Stepwise mutation of a minibinder against a DUF1353 domain-containing protein

The target is a bacterial DUF1353 domain-containing protein, and the binder is a 70-residue minibinder.

Target sequence: MTGCGYLQYQTTDQGEFGGKLEVRWIEPNSFLFIPAEKDPFYFSRKKDGRRIQPKAMYTDGGSIPQIIWSVPGYSPWGYAPAYIIHDWIFVAHHCQDPVDGDFSFHESATILSEGIKTMMENGAAPKSYFNHYTISQAVKSKIAEGYWHKPSYMEQGKCKVIPDKFLVQPTLITIIDGAQLNLIQK

Starting binder sequence: GMTLEDVEKIKDEDAKMFLLALFKGYYEFKNGVSLDDIDEEELLDIVKSNPEFKKAFEEFLKMVEEGLNQ

Predicted complex (target, then binder):
């Protein structure tokens, strides 16, 4: 039996994660994503092979992934690799990143859906047409689009240059190996 | 359990509206319909005034709470 959740899942592309997802606790409710020097985290789209490789960023500058993480009933750690890519696309949009600042709002939402499906197909998250559908629709919502157009990102200092002392600190927490995400299905 | 009254008291308007966006997807998934013409503020008003939508919203909240406890 085909429902709208099943159809949306089937028509969503499966991409590929790679590299190591590493985040660092800096302050209460403040995370710093830093790309691994030798094995940087990325997501590649099936559509065109485009590799989305987040630069160092404060994750409290992301918009929609933080909101999802604070809503009861949705585990923020269950889809963290996809949420970090989505958060990067918002940061890149608001900070006019020369590489990844050209995605549209609709593309930002579609890429999240691709990332979640990729995790489900690779066994990194339980397969759930319901979770895939409801999260996909939430990031396409008018509230999510409002966050995409908020000019206050620049005024809030969320496009800060990361101080060098944080880039060289030895303490990193590797949450997920992206290469393992793509190999779990084997 | 969390009720519609509890949701109305959420002070973080963005979190409240995002919860409504998740409910919108829940309702669409369960009923095989599109609510694309209804924004989250309008949906909240409908949930408050329409018994069928209120019942569905409180079922959604129960499901969310059960997910947290598992």
């Amino acid at each position: 039996m085909t429902g709208c959740g099943y159809l949306q899942y089937q028509t969503t592309d499966q991409g590929e994660f790679g590299g190591k997802l590493e985040v660092r606790w800096i302050e209460p409710n403040s995370f710093l994503f830093i790309p691994a020097e030798k094995d940087p985290f990325y997501f590649s789209r099936k559509k065109d092979g485009r590799r989305i490789q987040p630069k160092a960023m404060y994750t409290d500058g992301g918009s929609i992934p933080q909101i999802i993480w604070s809503v009861p009933g949705y585990s923020p750690w269950g889809y963290a690799p996809a949420y970090i890519i989505h958060d990067w696309i918002f940061v890149a949009h608001h900070c006019q990143d020369p590489v990844d600042g050209d995605f549209s709002f609709h593309e930002s939402a579609t890429i999240l859906s691709e990332g979640i499906k990729t995790m489900m197909e690779n066994g990194a998250a339980p397969k759930s047409y319901f979770n895939h559908y409801t999260i996909s629709q939430a990031v396409k919502s008018k509230i999510a689009e409002g966050y995409w157009h908020k000019p206050s990102y620049m005024e809030q200092g969320k496009c800060k240059v990361i101080p060098d002392k944080f880039l060289v600190q030895p303490t990193l927490i590797t949450i997920i190996d992206g290469a393992q995400l793509n190999l779990i299905q084997k | 359990g969390m009720t519609l009254e509890d949701v109305e008291k959420i002070k973080d308007e963005d979190a409240k509206m995002f919860l409504l966006a998740l409910f919108k997807g829940y309702y669409e998934f369960k009923n095989g319909v599109s609510l694309d013409d209804i924004d989250e503020e309008e949906l909240l008003d409908i949930v408050k005034s329409n018994p069928e939508f209120k019942k569905a919203f409180e079922e959604f909240l129960k499901m969310v709470e059960e997910g947290l406890n598992q």

Every structure and every outcome below is computed by a structure prediction model; none has been tested at the bench.

1. The first mutation is E40→S. In the starting design, the binder's E40, at helix 3, makes light contact with the target's S141, K142 and I143. Here is the predicted call for E40→S: binding is down, by a plain margin. The new S40 keeps only a slight contact with the target's I143. A likely reason is the loss of a negative charge close to the positively charged K142. The starting design remains the running best.

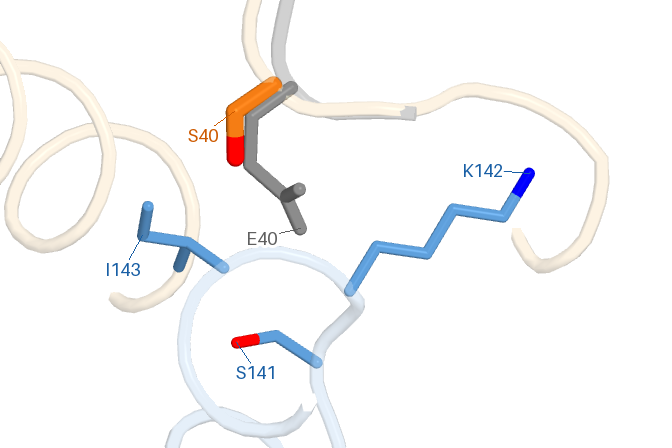
Close-up of E40→S, with the old side chain in gray, the new one in orange, and the target's S141, K142 and I143 in blue. In every panel, a dashed line is a polar contact in that particular model; only those that persist from model to model count as bonds in the text.

2. The second step is G25→Q. G25 lies in the binder's helix 2, where it lightly meets the target's Y133 and T134. As a variant of the running best, G25→Q is predicted to be a much weaker binder of the target. The model no longer places the binder with confidence, so there are no new contacts to read. Glycine has no side chain, and the likely problem is that glutamine's bulk does not fit where the helix runs close to the target. The running best is unchanged.

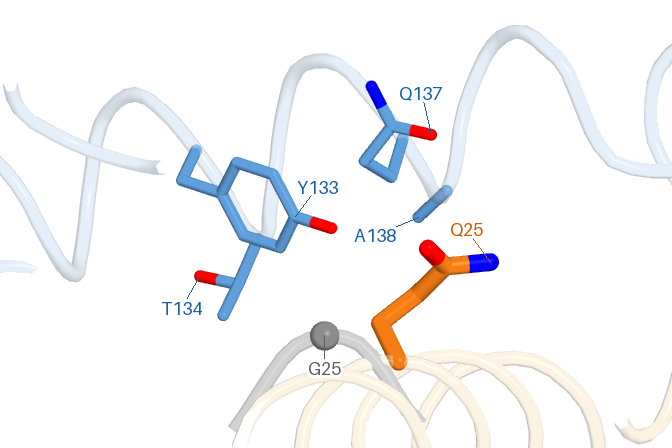
Close-up of G25→Q, with the target's Y133, T134, Q137 and A138.

3. This step joins L19→I + E40→L. L19, in helix 2, has a light contact with the target's V71, and E40 has the same light contacts as in step 1. When the pair is introduced into the running best, binding to the target is predicted to be severely weakened. I19 now grazes the target's I67, and L40 grazes I143. The binder's D14 gains a contact with I143, but its D39 loses K142. Loss of the charge at 40 may again contribute, though the pair does not separate the two mutations. Neither is kept.

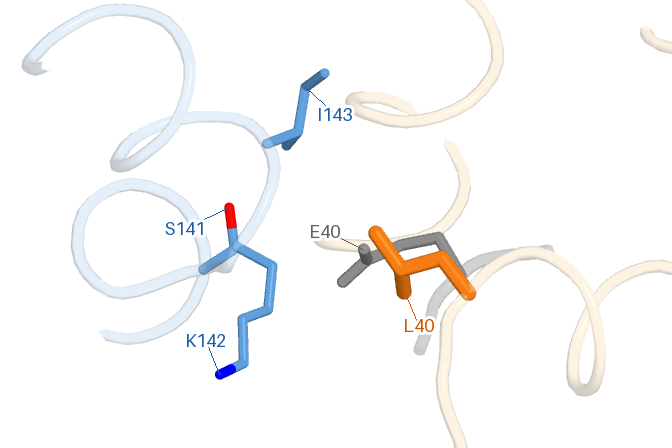
Close-up of E40→L, with the target's S141, K142 and I143.

4. The next mutation is F29→V. F29, in helix 2, sits against the target's G5, Y129, F130 and Y133. Assuming the binder acquires F29→V, the complex with the target is predicted to be far less stable. V29 retains only Y133, while the binder's L22 picks up T134. Valine is smaller and has no aromatic ring, so it probably cannot fill the space that phenylalanine occupies among these tyrosines and F130. F29 stays in the running best.

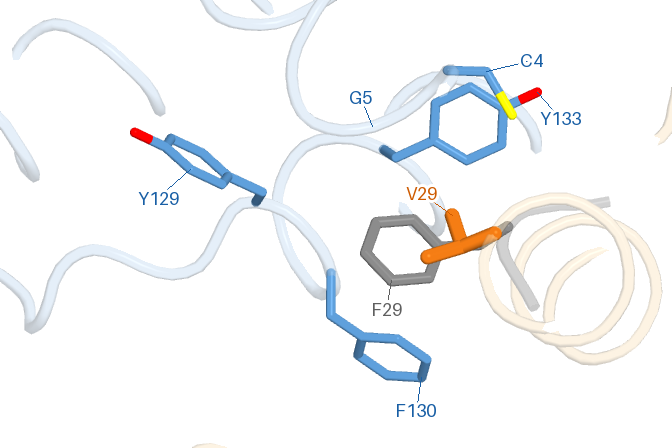
Close-up of F29→V, with the target's C4, G5, Y129, F130 and Y133.

5. The same position is tried with a charge: F29→K, replacing the same four contacts with G5, Y129, F130 and Y133. Here is the predicted call for F29→K: binding is down, and by a large margin. The model gives no trustworthy placement of the binder. Lysine is long enough to reach the target, but its positive charge is presumably a poor match for a largely aromatic surface. The running best is unchanged.

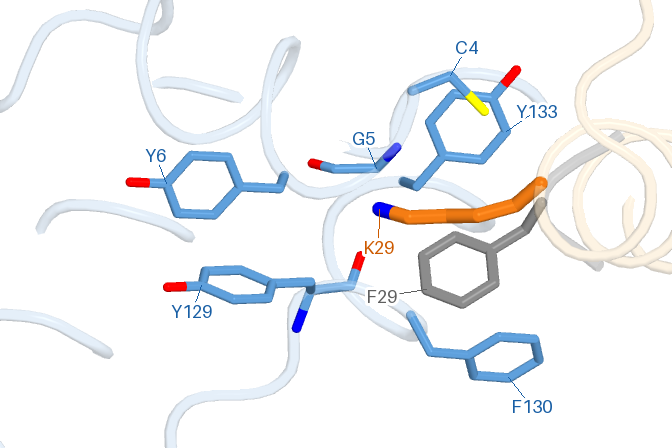
Close-up of F29→K, with the variant laid onto the earlier design's pose and the target's C4, G5, Y6, Y129, F130 and Y133.

6. Two helix 2 positions change together in A21→T + G25→K. A21 rests on the target's A138, and G25 lightly meets Y133 and T134. As a variant of the running best, the double mutant is predicted to be a much weaker binder of the target. Its position on the target cannot be modelled reliably. Both mutations add bulk to a closely approached stretch of helix, which may be the cause, but their separate shares are unknown. Neither is kept.

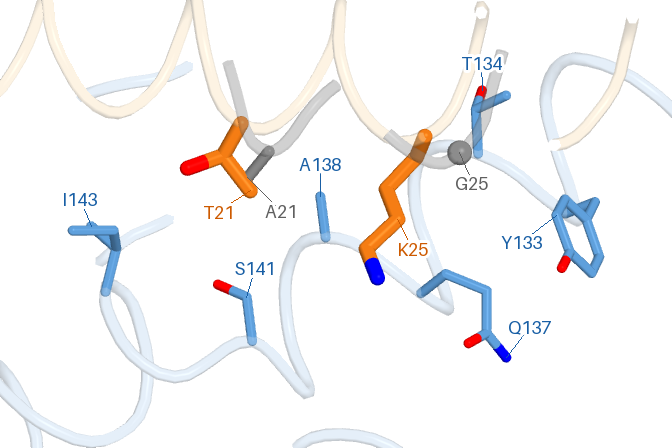
Close-up of G25→K and A21→T, with the target's Y133, T134, Q137, A138, S141 and I143.

7. This step joins F18→W + L43→I. F18, in helix 2, lies against the target's I64, I67, I68 and A138; L43, in helix 3, has no steady contact with the target. When both are introduced into the running best, binding to the target is predicted to be clearly improved. W18 leaves I64 but adds P65, I143, A144 and Y147, and the binder's E40 now rests on S141. A21 gives up A138. The larger aromatic ring probably covers more of this mostly nonpolar surface, although L43→I was not tested apart from it. Both mutations are carried forward.

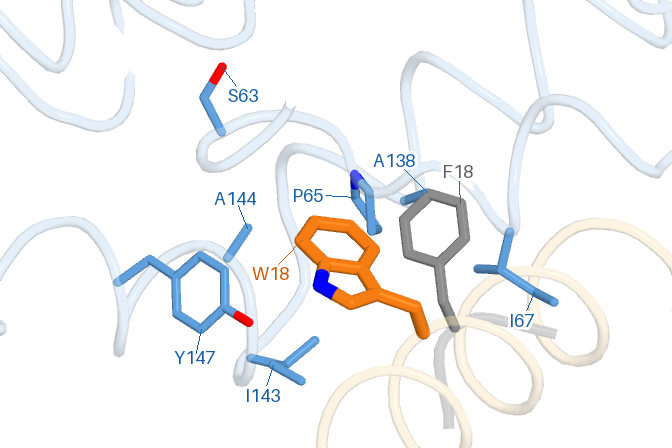
Close-up of F18→W, with the target's S63, P65, I67, A138, I143, A144 and Y147.

8. Four mutations enter together: E8→L + A15→E + F53→Y + A56→S. Positions 8 (helix 1), 53 and 56 (both helix 4) have no steady contact with the target; A15, in helix 2, grazes I67. Assuming the binder acquires all four, the complex with the target is predicted to be more stable, by a clear margin. E15 lies against I67. Elsewhere, the binder's D14 forms a salt bridge with K150, D36 a hydrogen bond with Q137, and the side chain of E40 a hydrogen bond with the backbone of I143. These polar contacts may explain the gain, but it cannot be assigned to any one mutation. All four are carried forward.

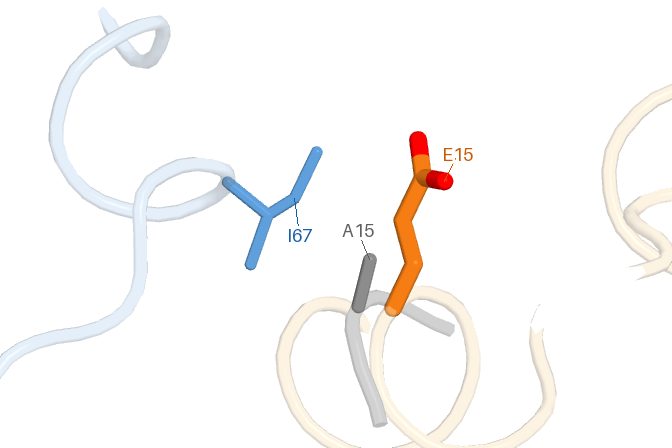
Close-up of A15→E, with the target's I67.

9. The next set is W18→F + V47→I + M63→L + G67→A. W18 now covers the target's P65, I68, A138, I143 and A144. M63, in helix 4, touches F130, G67 grazes P72, and V47, in helix 3, has no steady contact. Here is the predicted call for the set: binding is down, and steeply. F18 keeps P65, I68 and A138 but loses I143 and A144; L63 loses F130. A67 gains S70, V71 and P72, and L19 gains I67, yet the binder loses D14's salt bridge, D36's hydrogen bond and E40's contact with K142. The smaller ring at 18 is one plausible cause among several. None of the four is kept.

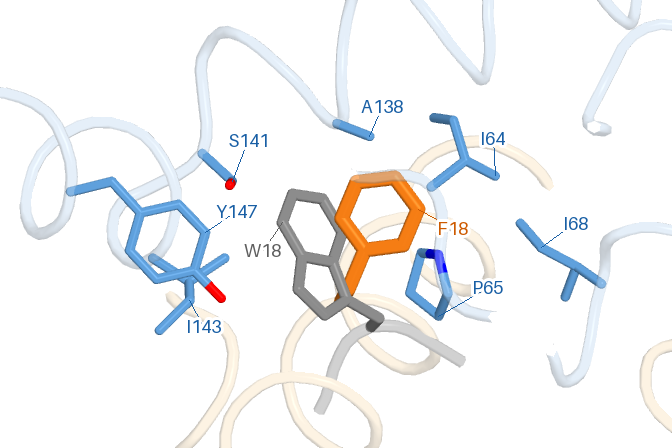
Close-up of W18→F, with the target's I64, P65, I68, A138, S141, I143 and Y147.

10. This step combines A21→S + E28→D + F29→L + D39→Q. A21 lightly touches the target's S141 and I143. E28, in helix 2, hydrogen-bonds to Y133 and Q137, F29 keeps its four contacts, and D39, in a loop, forms a salt bridge with K142. As a variant of the running best, the quadruple mutant is predicted to be a far weaker binder of the target. The model finds no dependable placement for it. The set removes an aromatic ring, shortens one acid and neutralizes another, so several losses could be at work. The running best is unchanged.

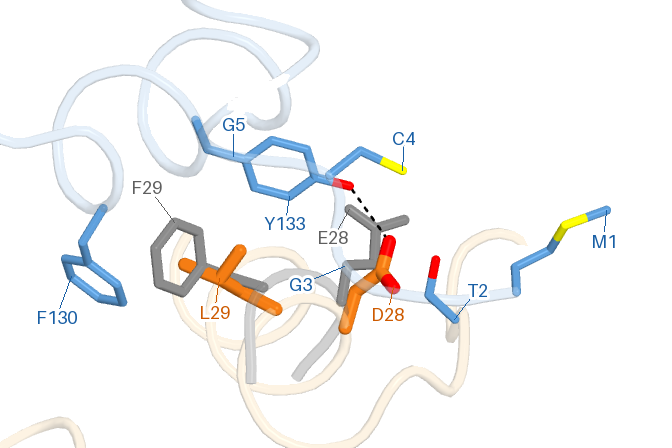
Close-up of F29→L and E28→D, with the target's M1, T2, G3, C4, G5, F130 and Y133.

11. A single mutation follows: L22→F. L22, in helix 2, sits against the target's I68, Y74 and A138. When L22→F is introduced into the running best, binding to the target is predicted to be clearly improved. F22 keeps all three contacts and adds I135, while the binder's D14 loses its salt bridge with K150. The larger, aromatic side chain probably fills this nonpolar site better than leucine does. L22→F is carried forward.

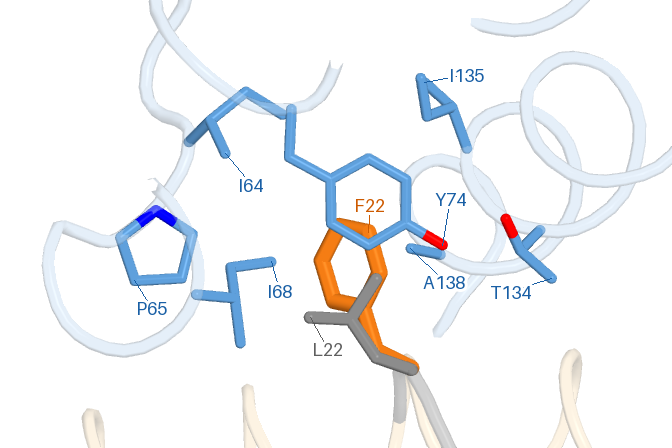
Close-up of L22→F, with the target's I64, P65, I68, Y74, T134, I135 and A138.

12. The next set is E15→N + G32→H + L68→I + Q70→V. In the running best, E15 no longer has a steady contact. G32, in a loop, grazes the target's M1 and C4; L68, in helix 4, rests on S70; Q70, near the chain end, grazes P72. Assuming the binder acquires all four, the complex with the target is predicted to be about as stable as before. N15 grazes I67, H32 meets G3, I68 keeps S70, and V70 loses its contact, as does D14 its packing against Y147. Small gains and losses may simply offset one another. The set is not carried forward.

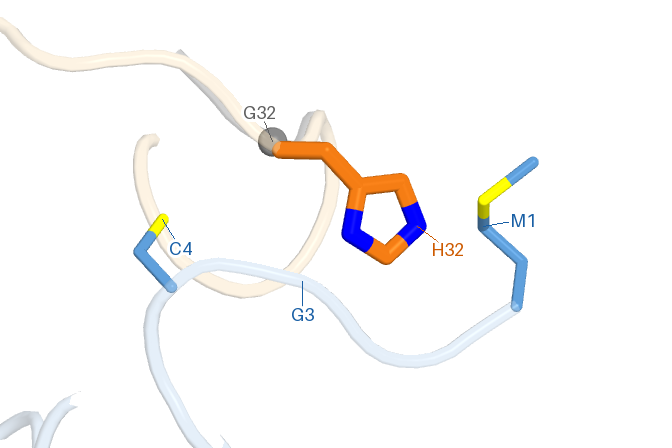
Close-up of G32→H, with the target's M1, G3 and C4.

13. This step joins I10→V + W18→F + Y26→F + F29→W. I10, in a loop, has no steady contact. W18 covers the target's P65, A138, I143 and A144, Y26 sits against F130, and F29 meets T2, G5, Y129, F130 and Y133. Here is the predicted call for the set: binding is down, by a plain margin. F18 trades A138 for Y147, F26 keeps F130, and W29 trades T2 for M1. The binder's A21 gains A138, and E40 gains I143. The contacts are largely preserved and do not explain the loss. None of the four is kept.

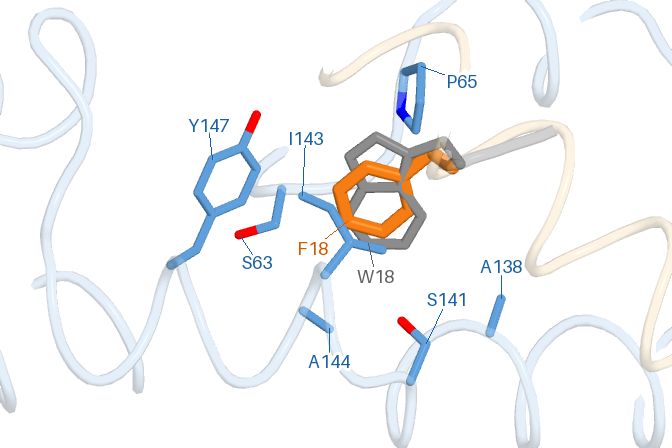
Close-up of W18→F, with the target's S63, P65, A138, S141, I143, A144 and Y147.

14. G25→Q returns, now in the improved background, where G25 lightly meets the target's Y133, T134 and Q137. As a variant of the running best, G25→Q is predicted to be a much weaker binder of the target. Again the model cannot settle on a pose. The cause is probably the same as in step 2: a side chain where there is little room for one. G25 stays.

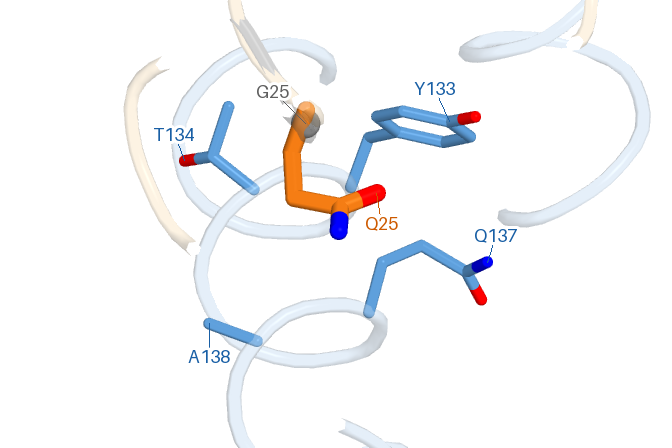
Close-up of G25→Q, with the target's Y133, T134, Q137 and A138.

15. Four mutations come together in V7→F + E15→A + W18→F + F22→L. V7, in helix 1, and E15 have no steady contact; W18 covers the target's P65, A138, I143 and A144, and F22 covers I68, Y74, I135 and A138. When the set is introduced into the running best, binding to the target is predicted to be severely weakened. F18 shifts to I64 and I67, and L22 to V71, Y74 and A138, while A15 grazes I67 and A21 meets A138. D14 loses I143, and D36 loses its hydrogen bond to Q137. Two smaller side chains on the nonpolar face probably contribute, but the set does not isolate them. The running best is unchanged.

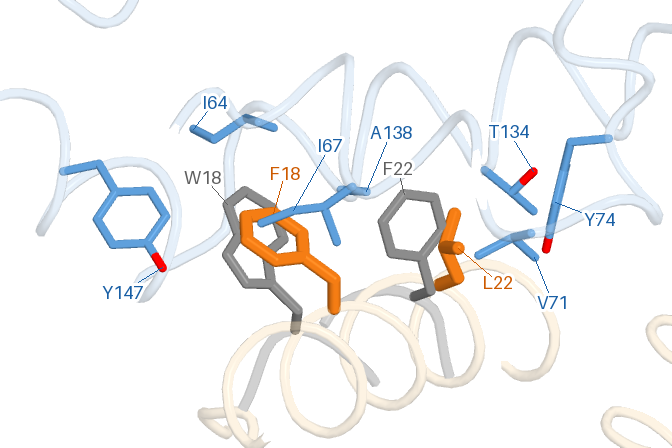
Close-up of W18→F and F22→L, with the target's I64, I67, V71, Y74, T134, A138 and Y147.

16. The next set is A21→N + G32→R + D36→N + L68→H. A21 grazes the target's S141 and I143, G32 grazes M1 and C4, D36, in a loop, hydrogen-bonds to Q137, and L68 rests on S70. Assuming the binder acquires all four, the complex with the target is predicted to be far less stable. No pose can be trusted, so the contacts cannot show which mutation matters most. Added bulk at 21 is one possibility. None is kept.

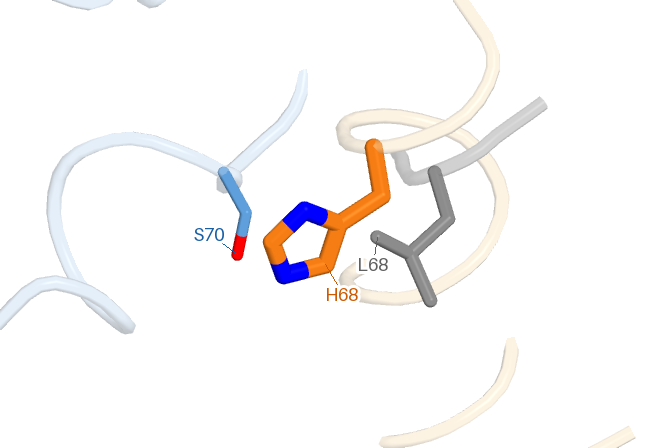
Close-up of L68→H, with the target's S70.

17. Position 25 is tried with a nonpolar side chain: G25→I, again replacing light contacts with the target's Y133, T134 and Q137. Here is the predicted call for G25→I: binding is down, by a large margin. I25 does make firm contacts, with Y133, T134, Q137 and A138. However, D14 loses I143 and Y147, and M17 loses I143. The added bulk may push neighboring parts of the helix out of place, so that local contact is bought at a wider cost. G25 stays.

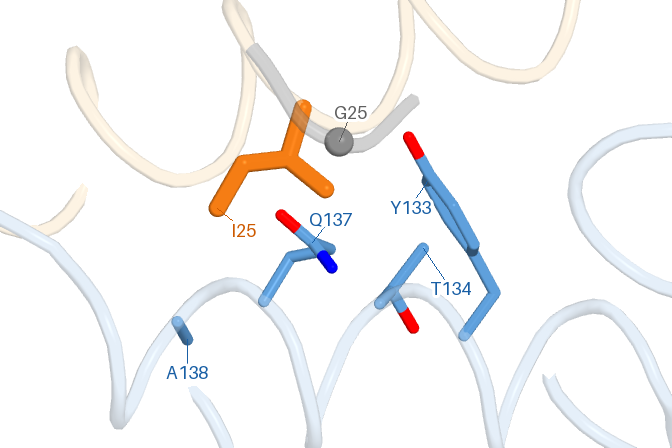
Close-up of G25→I, with the target's Y133, T134, Q137 and A138.

18. This step joins L19→F + F22→L + E40→R + M63→F. L19 rests on the target's I67, F22 on I68, Y74, I135 and A138, and M63 on V71 and F130. E40 touches S141 and K142, and its side chain hydrogen-bonds to the backbone of K142 and I143. As a variant of the running best, the quadruple mutant is predicted to be a much weaker binder of the target. F19 keeps I67, F63 adds P72, and W18 gains I67. But L22 holds only I68 and V71, R40 only K142, and the hydrogen bonds of E28 and D36 to Q137 disappear, as does D39's contact with K142. Placing a positive charge beside K142 is a likely contributor, though not an isolated one. None of the four is kept.

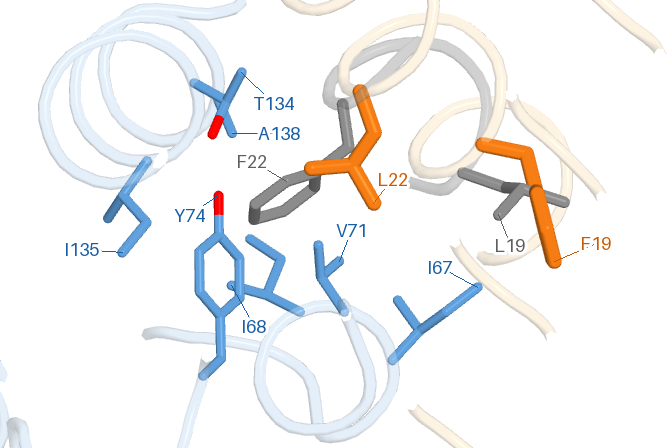
Close-up of F22→L and L19→F, with the target's I67, I68, V71, Y74, T134, I135 and A138.

The best design of the series is therefore the one reached at step 11. It carries E8→L, A15→E, F18→W, L22→F, L43→I, F53→Y and A56→S, and is predicted to bind far better than the starting design.

Final binder sequence: GMTLEDVLKIKDEDEKMWLLAFFKGYYEFKNGVSLDDIDEEEILDIVKSNPEYKKSFEEFLKMVEEGLNQ

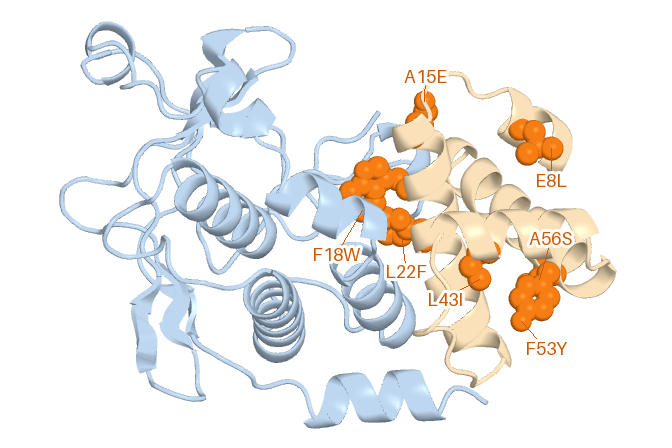
The whole final complex, with the target in pale blue, the binder in pale orange, and the side chains that differ from the start as orange spheres.

What this target wants from a binder, as far as the predictions go, is a helix 2 with large nonpolar side chains at a few fixed positions. Position 29 favors phenylalanine, set among the target's G5, Y129, F130 and Y133: valine and lysine each fail alone, while leucine and tryptophan appear only in sets that lose. Position 22 also favors phenylalanine, against I68, Y74, I135 and A138; this is the one gain that a single mutation isolates. Position 18 seems to favor tryptophan, near P65, A138, I143 and A144, but every test of it comes with other mutations.

Position 25 should stay glycine. Glutamine, in two backgrounds, and isoleucine each cost a great deal alone, so neither polarity nor greasiness rescues a side chain there. Alanine at 21 is probably best left small too, although its replacements were tried only in company.

Around the target's K142, the predictions favor acidic side chains. Serine at E40 loses on its own, and leucine and arginine there appear in losing sets. D39, also beside K142, and E28 and D36, which hydrogen-bond to Q137, look worth keeping, but their own contributions are not isolated. The edge of the interface may be more tolerant: histidine at 32 and isoleucine at 68 belong to a set that leaves predicted binding unchanged. Above all, the predictions advise against shrinking or charging F29, adding a side chain at G25, or removing the negative charge at E40.